User: What surface does this 66-residue minibinder cover on its target, a DUF4157 domain-containing protein from Micromonosporaceae?

Target: MRTTLTWLNGTTLAALVLCTATRTRLVRGPGGVYVAGGYRLRVPKQSCFTVGTVVFTKRPAGWLLDPDREELLAHETRHVAQYAVLGLFFFPLYAAASAYSYLMTGGYGCRNFFEQNAGLAAGGYRQLPLRPWAARTGSLIGRAASSASRRRGGSPSPR

Starting binder: SRLRRPLRAVREDARINARGAAIMRRIANSLPPPFREPILRLIRAHYGFQYERLSRLEAALERALA

This is the structural model for those sequences.
Amino acid sequence: MRTTLTWLNGTTLAALVLCTATRTRLVRGPGGVYVAGGYRLRVPKQSCFTVGTVVFTKRPAGWLLDPDREELLAHETRHVAQYAVLGLFFFPLYAAASAYSYLMTGGYGCRNFFEQNAGLAAGGYRQLPLRPWAARTGSLIGRAASSASRRRGGSPSPR
Amino acid sequence: SRLRRPLRAVREDARINARGAAIMRRIANSLPPPFREPILRLIRAHYGFQYERLSRLEAALERALA
């Protein structure tokens, strides 16, 4: 029942088509989530990814279902909720969020809202610093605020 | 009863559907005018279909519990 929306909105059907096209078998997971292990294609590059209520992994399904990967599975399961909310609109919005993250940092995931919402560390994403041009914009705002502050109390520091 | 848990789940799904529609309407309303109405039409169709299916399921479960 909790995954009903991913079935109604077609995202889980899209996952089943992908499973059929790639000959990837489903194993039942917790909470109405399915795991498709042994995913064979190079794309996407991530070791795990979610479509609808199906979590794909290039590793065996047992690898992901192992208690040692509980946090990773929880991260991917949060994407199921995102598919339930946004349906097929998730795909273009995810792409836009990835493009935004790339433009700001050079990394597709660390500033992607959907990956942040699912938990960056649990999904294996690192925070990356802003690119120099993006940081320069923030620095200009900070310098303007600091200048206003310094005007009031501007004695030089001793060395 | 065995049907109360599914009824609660359907009602929760209806709330999630309404939230999704609201989020997508806000996104569409931020678009330039040529894109706004076509996108709003898609949003209404997408979430309207789900609303109708969930409403029928809720009514069926309510009848079964009565």
């Amino acid at each position: 029942m909790r995954t009903t929306l991913t079935w109604l909105n077609g995202t889980t059907l899209a996952a089943l088509v992908l499973c059929t096209a790639t000959r990837t078998r489903l194993v039942r997971g917790p909470g109405g989530v399915y795991v498709a292990g042994g995913y064979r294609l190079r794309v996407p590059k991530q070791s795990c990814f979610t479509v609808g209520t199906v979590v794909f992994t290039k590793r065996p399904a047992g690898w992901l279902l192992d208690p040692d990967r509980e946090e990773l599975l929880a991260h991917e399961t949060r994407h199921v909720a995102q598919y339930a909310v946004l349906g097929l609109f998730f795909f273009p919005l995810y792409a836009a969020a990835s493009a935004y993250s790339y433009l700001m940092t050079g990394g597709y995931g660390c500033r992607n809202f959907f990956e942040q919402n699912a938990g960056l560390a649990a999904g294996g994403y690192r925070q990356l610093p802003l690119r120099p041009w993006a940081a320069r914009t923030g620095s200009l705002i900070g310098r303007a605020a600091s200048s206003a502050s310094r005007r009031r109390g501007g004695s030089p520091s001793p060395r | 009863s065995r049907l109360r848990r599914p009824l609660r789940a359907v009602r929760e799904d209806a709330r999630i559907n309404a939230r999704g529609a609201a989020i997508m309407r806000r996104i569409a309303n931020s678009l330039p005018p040529p894109f706004r109405e076509p996108i709003l039409r898609l949003i209404r169709a997408h979430y309207g279909f789900q609303y109708e299916r969930l409403s029928r399921l809720e009514a069926a479960l309510e009848r079964a519990l009565a």

Advisor: It covers a mostly hydrophobic patch formed by two stretches of the target, M1 to N9 and A84 to L93. Both binder helices lie against it. The structures are computed, and every shift in binding described here is a prediction, not a measurement.

User: What does L57M do as the first step?

Advisor: Predicted affinity rises, and L57M becomes the current lead. Neither leucine nor methionine keeps a lasting hold on the target from this spot in the binder's second helix, so the contacts don't explain the gain.

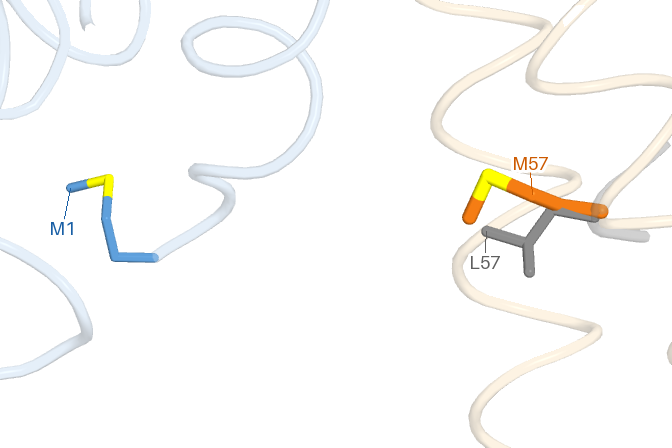
L57M is shown with the old side chain in gray, the new one in orange and target M1 in blue. In every panel, a dashed line is a polar contact in that particular model; the text counts only contacts that most of the models share.

User: And Y47V, made on that lead?

Advisor: Y47V is computed to be strongly unfavorable. The tyrosine, in the second helix, hydrogen-bonds to the backbone of target V85 and rests against target F89. With valine, no reliable binding arrangement emerges, probably because it has neither the hydroxyl nor the reach.

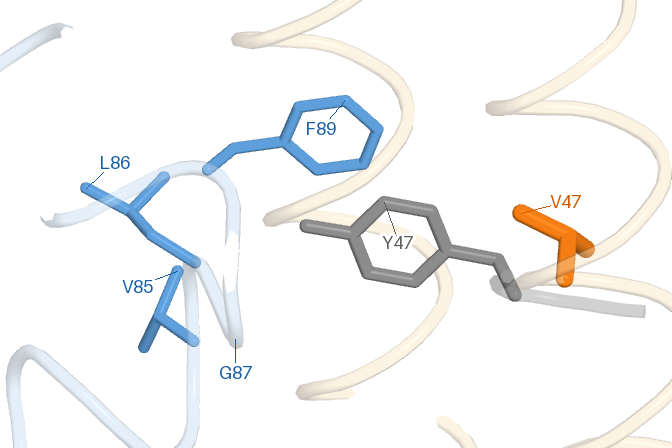
Y47V is laid onto the earlier design's pose beside target V85, L86, G87 and F89.

User: What about D13Q in the first helix?

Advisor: Predicted affinity falls sharply. In the current lead, the aspartate forms a salt bridge with target R2 and touches target L5. The glutamine variant cannot be placed with confidence, which suggests that the negative charge helps position the binder.

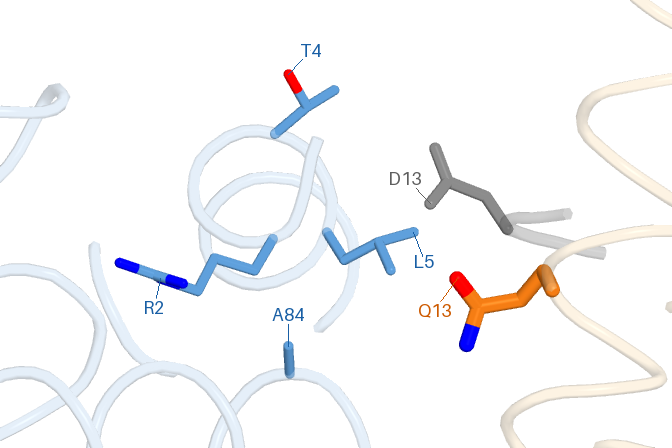
D13Q appears with target R2, T4, L5 and A84.

User: How does G20S fare?

Advisor: It brings a large drop in predicted affinity. This first-helix glycine only grazes target V85, and the serine variant has no well-defined position on the target. There may be too little room for a side chain.

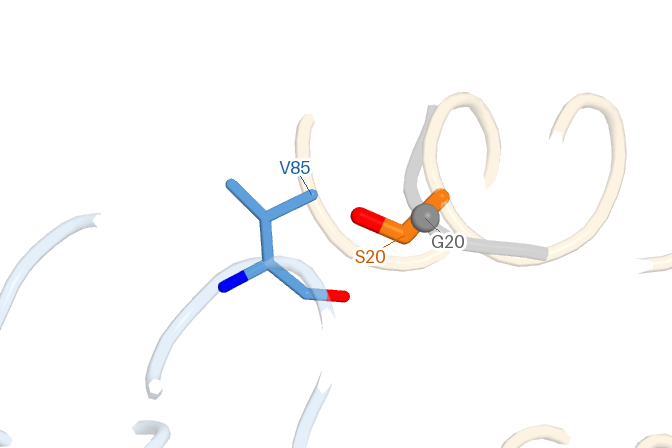
G20S is overlaid on the earlier design's pose next to target V85.

User: What happens with I27Y?

Advisor: The change is computed to be highly unfavorable. Isoleucine leans on target L93 from the first helix, whereas tyrosine makes no consistent contact. Its long, flat ring apparently cannot stand in for a compact branched group.

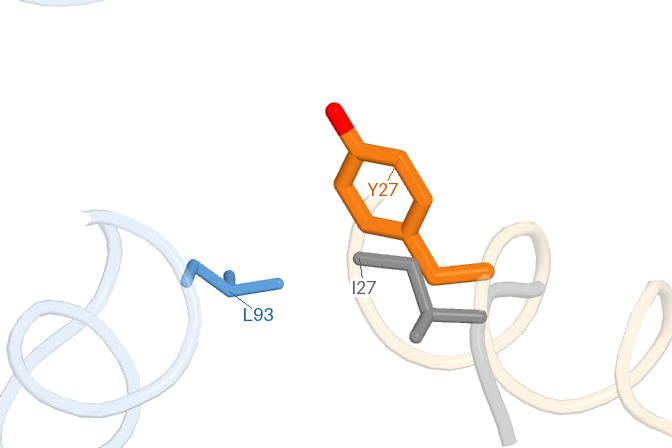
I27Y is shown beside target L93.

User: And tyrosine a turn earlier, M24Y?

Advisor: Predicted affinity falls steeply. The methionine nestles among target L86, F89 and L93, while the tyrosine variant yields no dependable complex. A flexible chain can plausibly follow that hydrophobic surface where a rigid ring cannot.

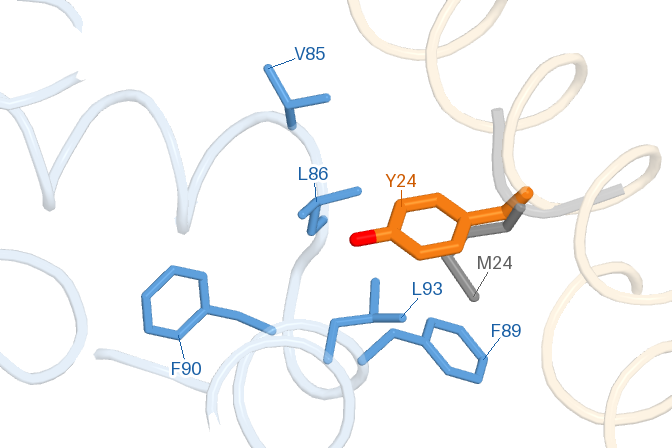
M24Y is placed on the earlier design's pose among target V85, L86, F89, F90 and L93.

User: What does I27R give?

Advisor: I27R is computed to be very unfavorable, so the lead still carries only L57M. Isoleucine's contact with target L93 gives way to an uncertain placement of the whole binder. Taken with I27Y, this suggests that larger, more polar side chains suit that leucine poorly.

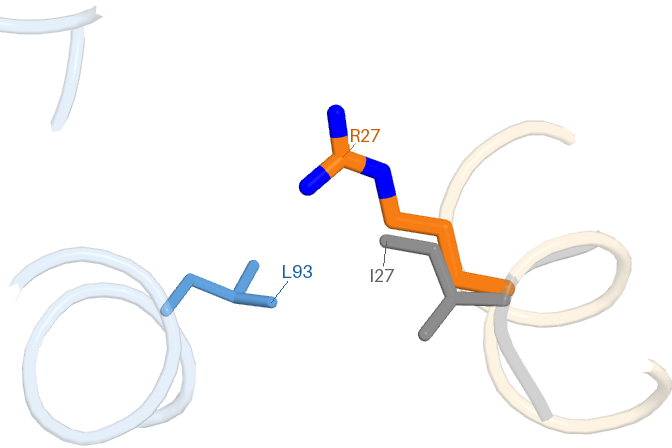
I27R is superimposed on the earlier design's pose near target L93.

User: How about I39L?

Advisor: This step is computed to be favorable, making L57M/I39L the current lead. Isoleucine has no stable contact from this second-helix position, but leucine reaches target F89. Moving the branch farther from the backbone probably brings a methyl group against the ring.

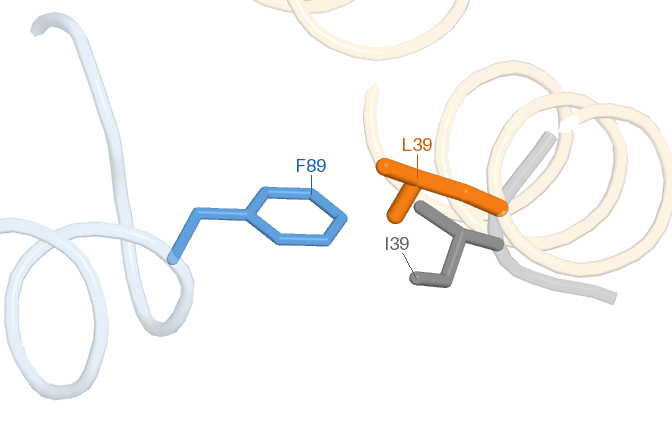
I39L is drawn with target F89.

User: What follows from Q50V?

Advisor: Predicted affinity rises, and the lead becomes L57M/I39L/Q50V. Glutamine lies against target N9, while valine meets both N9 and L8. Elsewhere on the second helix, binder Y47 gains a hydrogen bond to the backbone of target L86, and binder R53 picks up contact with target L8. A compact nonpolar residue may let the helix sit more snugly.

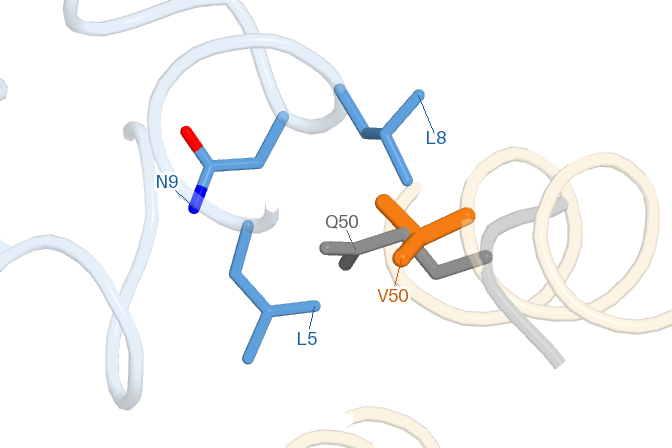
Q50V is shown with target L5, L8 and N9.

User: What is the effect of L42W?

Advisor: Predicted affinity stays about level, and the lead keeps its leucine. Both residues rest on target F89 from the second helix, and the larger ring finds no new partner.

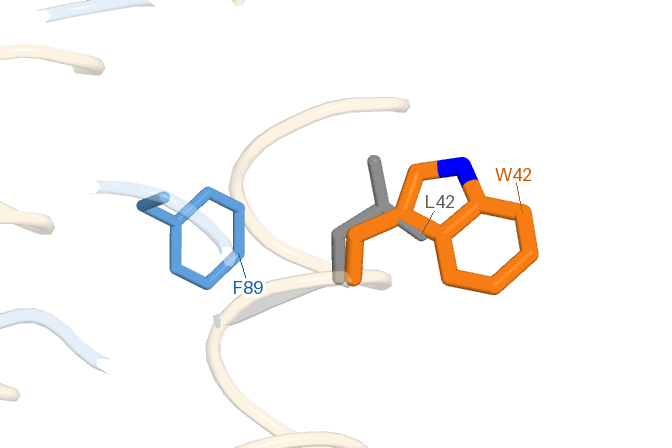
L42W appears next to target F89.

User: And M24F?

Advisor: M24F is computed to be strongly unfavorable. Phenylalanine touches target L86, F89 and L93, as methionine does, and binder H46 gains a hydrogen bond to the backbone of target L88. However, binder I27 loses target L93. Since tyrosine also fares badly here, the ring's bulk and stiffness are likelier causes than a hydroxyl.

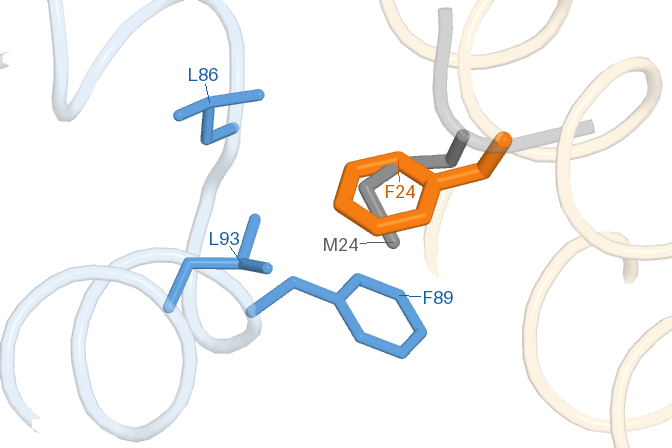
M24F is drawn among target L86, F89 and L93.

User: Where does A9Q leave things?

Advisor: It is computed to be roughly neutral and is not carried forward. Alanine and glutamine both touch target M1 from early in the first helix, where the edge of the interface probably leaves room to spare.

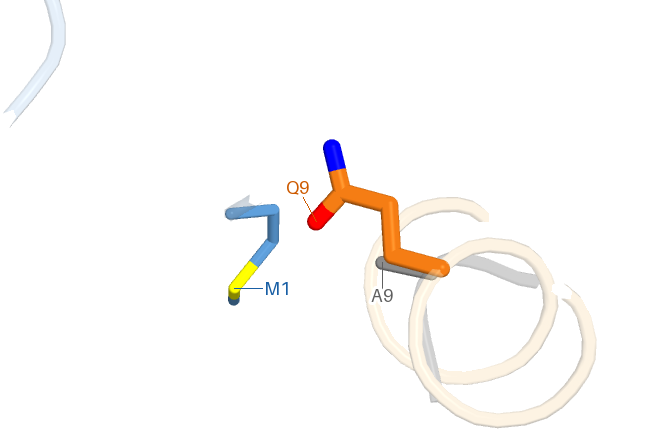
A9Q is shown beside target M1.

User: What about R53G?

Advisor: Predicted affinity hardly moves, so arginine stays. It lies against target L8, which glycine only brushes. Meanwhile binder L54 gains contact with target L5, and binder M57 with target T4, which may offset the lost side chain.

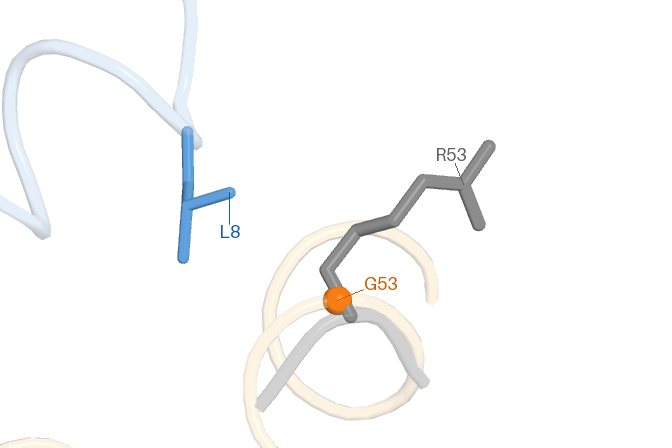
R53G appears with target L8.

User: How does A9M compare with the lead?

Advisor: The two are about equal in predicted affinity, and alanine remains. Its contact with target M1 is exchanged for methionine's glancing touch on target R2. As with A9Q, the position seems tolerant.

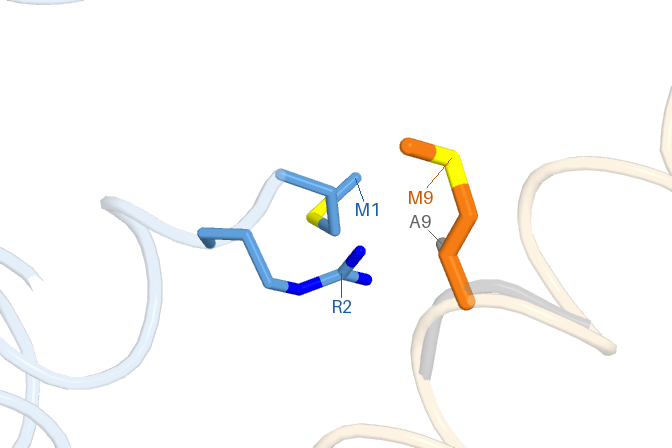
A9M is drawn near target M1 and R2.

User: And V50L?

Advisor: The change is computed to be about neutral, and valine is retained. Leucine covers the same target residues, L8 and N9. The contacts of binder H46 with target L88 and binder R53 with target L8 disappear, as does binder Y47's hydrogen bond to target L86. That hints that the benefit of Q50V owes more to nonpolar packing at position 50 than to its neighbors' added contacts.

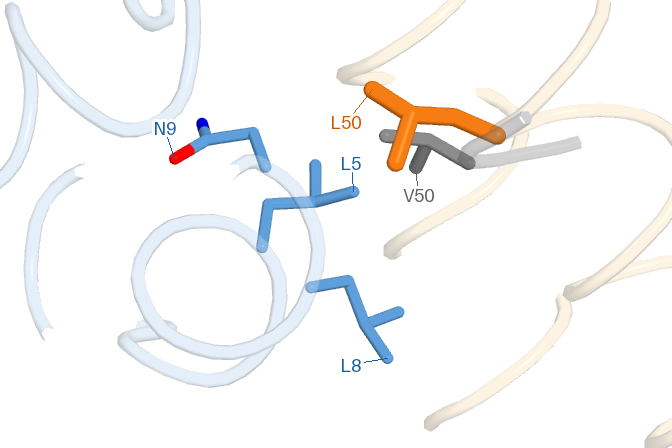
V50L is shown alongside target L5, L8 and N9.

User: What does Y47N do?

Advisor: Predicted affinity falls, and tyrosine stays. Asparagine loses the hydrogen bonds to the backbone of target V85 and L86 and only skims target F89. Binder I23 now meets target L86, and binder H46 bonds to the backbone of target L88, but these apparently don't compensate. Like valine, asparagine is probably too short.

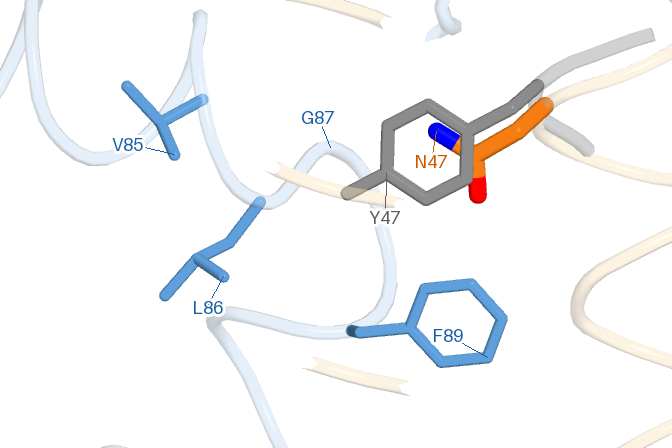
Y47N appears with target V85, L86, G87 and F89.

User: What comes of N17R?

Advisor: Predicted affinity drops by a wide margin. This first-helix asparagine makes only faint contact with target L5, yet the arginine variant has no trustworthy placement. That faint contact doesn't explain the loss, though added bulk or charge might.

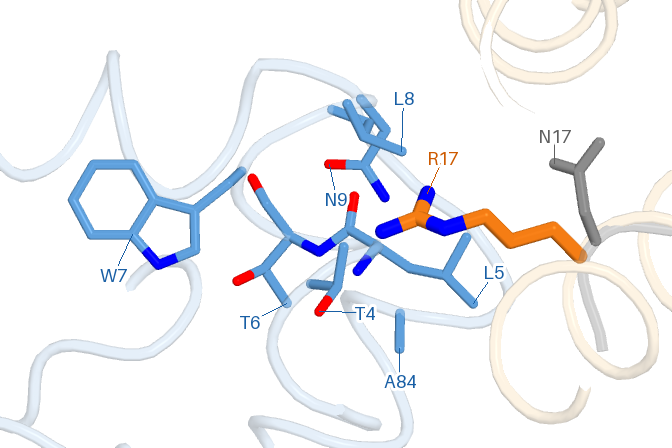
N17R is laid onto the earlier design's pose near target T4 through N9 and A84.

User: And G20V?

Advisor: G20V is computed to be highly unfavorable. Valine presses on target V85, which glycine scarcely reaches, and binder M57 gains target L8. But binder I16, I27 and L39 lose target L5, L93 and F89, respectively. Together with G20S, this suggests that a side chain here wedges the surfaces apart.

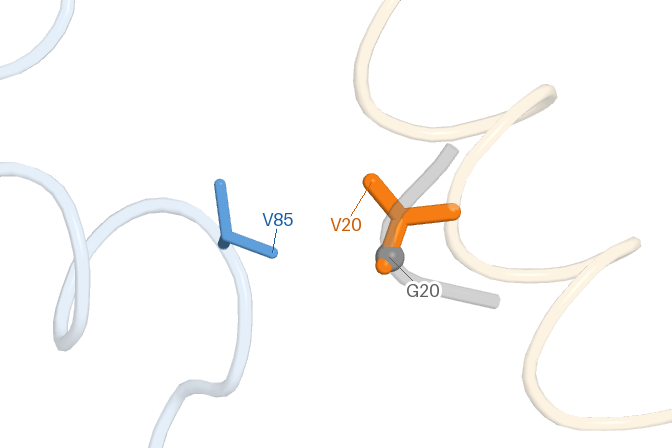
G20V is shown next to target V85.

User: Which design is best overall?

Advisor: L57M/I39L/Q50V is, with predicted affinity far above the start and a confidently modelled interface.

Its sequence: SRLRRPLRAVREDARINARGAAIMRRIANSLPPPFREPLLRLIRAHYGFVYERLSRMEAALERALA

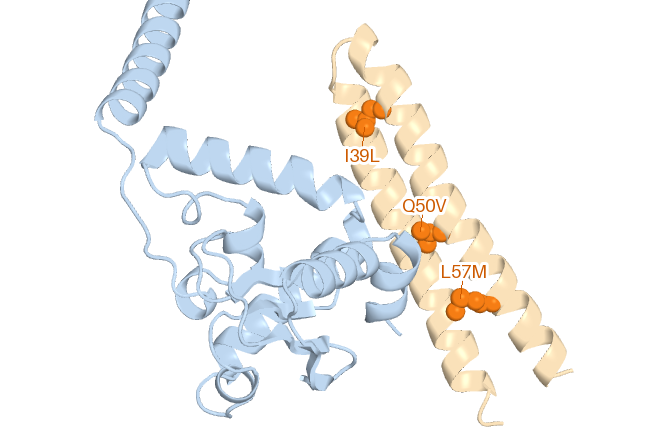
The whole final complex shows the target in pale blue and the binder in pale orange, with side chains that differ from the start as orange spheres.

User: So what does this target want from a binder?

Advisor: The predictions favor closely fitted hydrophobic packing with a few polar anchors. Binder Y47 supplies a ring against target F89 and hydrogen bonds to the nearby backbone, while binder L39, L42, I43 and H46 also gather around F89. On the first helix, they favor flexible M24 among target L86, F89 and L93, aliphatic I27 against target L93, and acidic D13 near target R2. Position 50 suits valine or leucine, facing target L8 and N9. Methionine is preferred to leucine at 57, for no evident reason.

Binder positions 9, 42 and 53 tolerate the changes tried. The predictions argue against adding a side chain at 20, aromatic rings at 24, large polar residues at 27, arginine at 17, neutral glutamine at 13 and shorter replacements for Y47.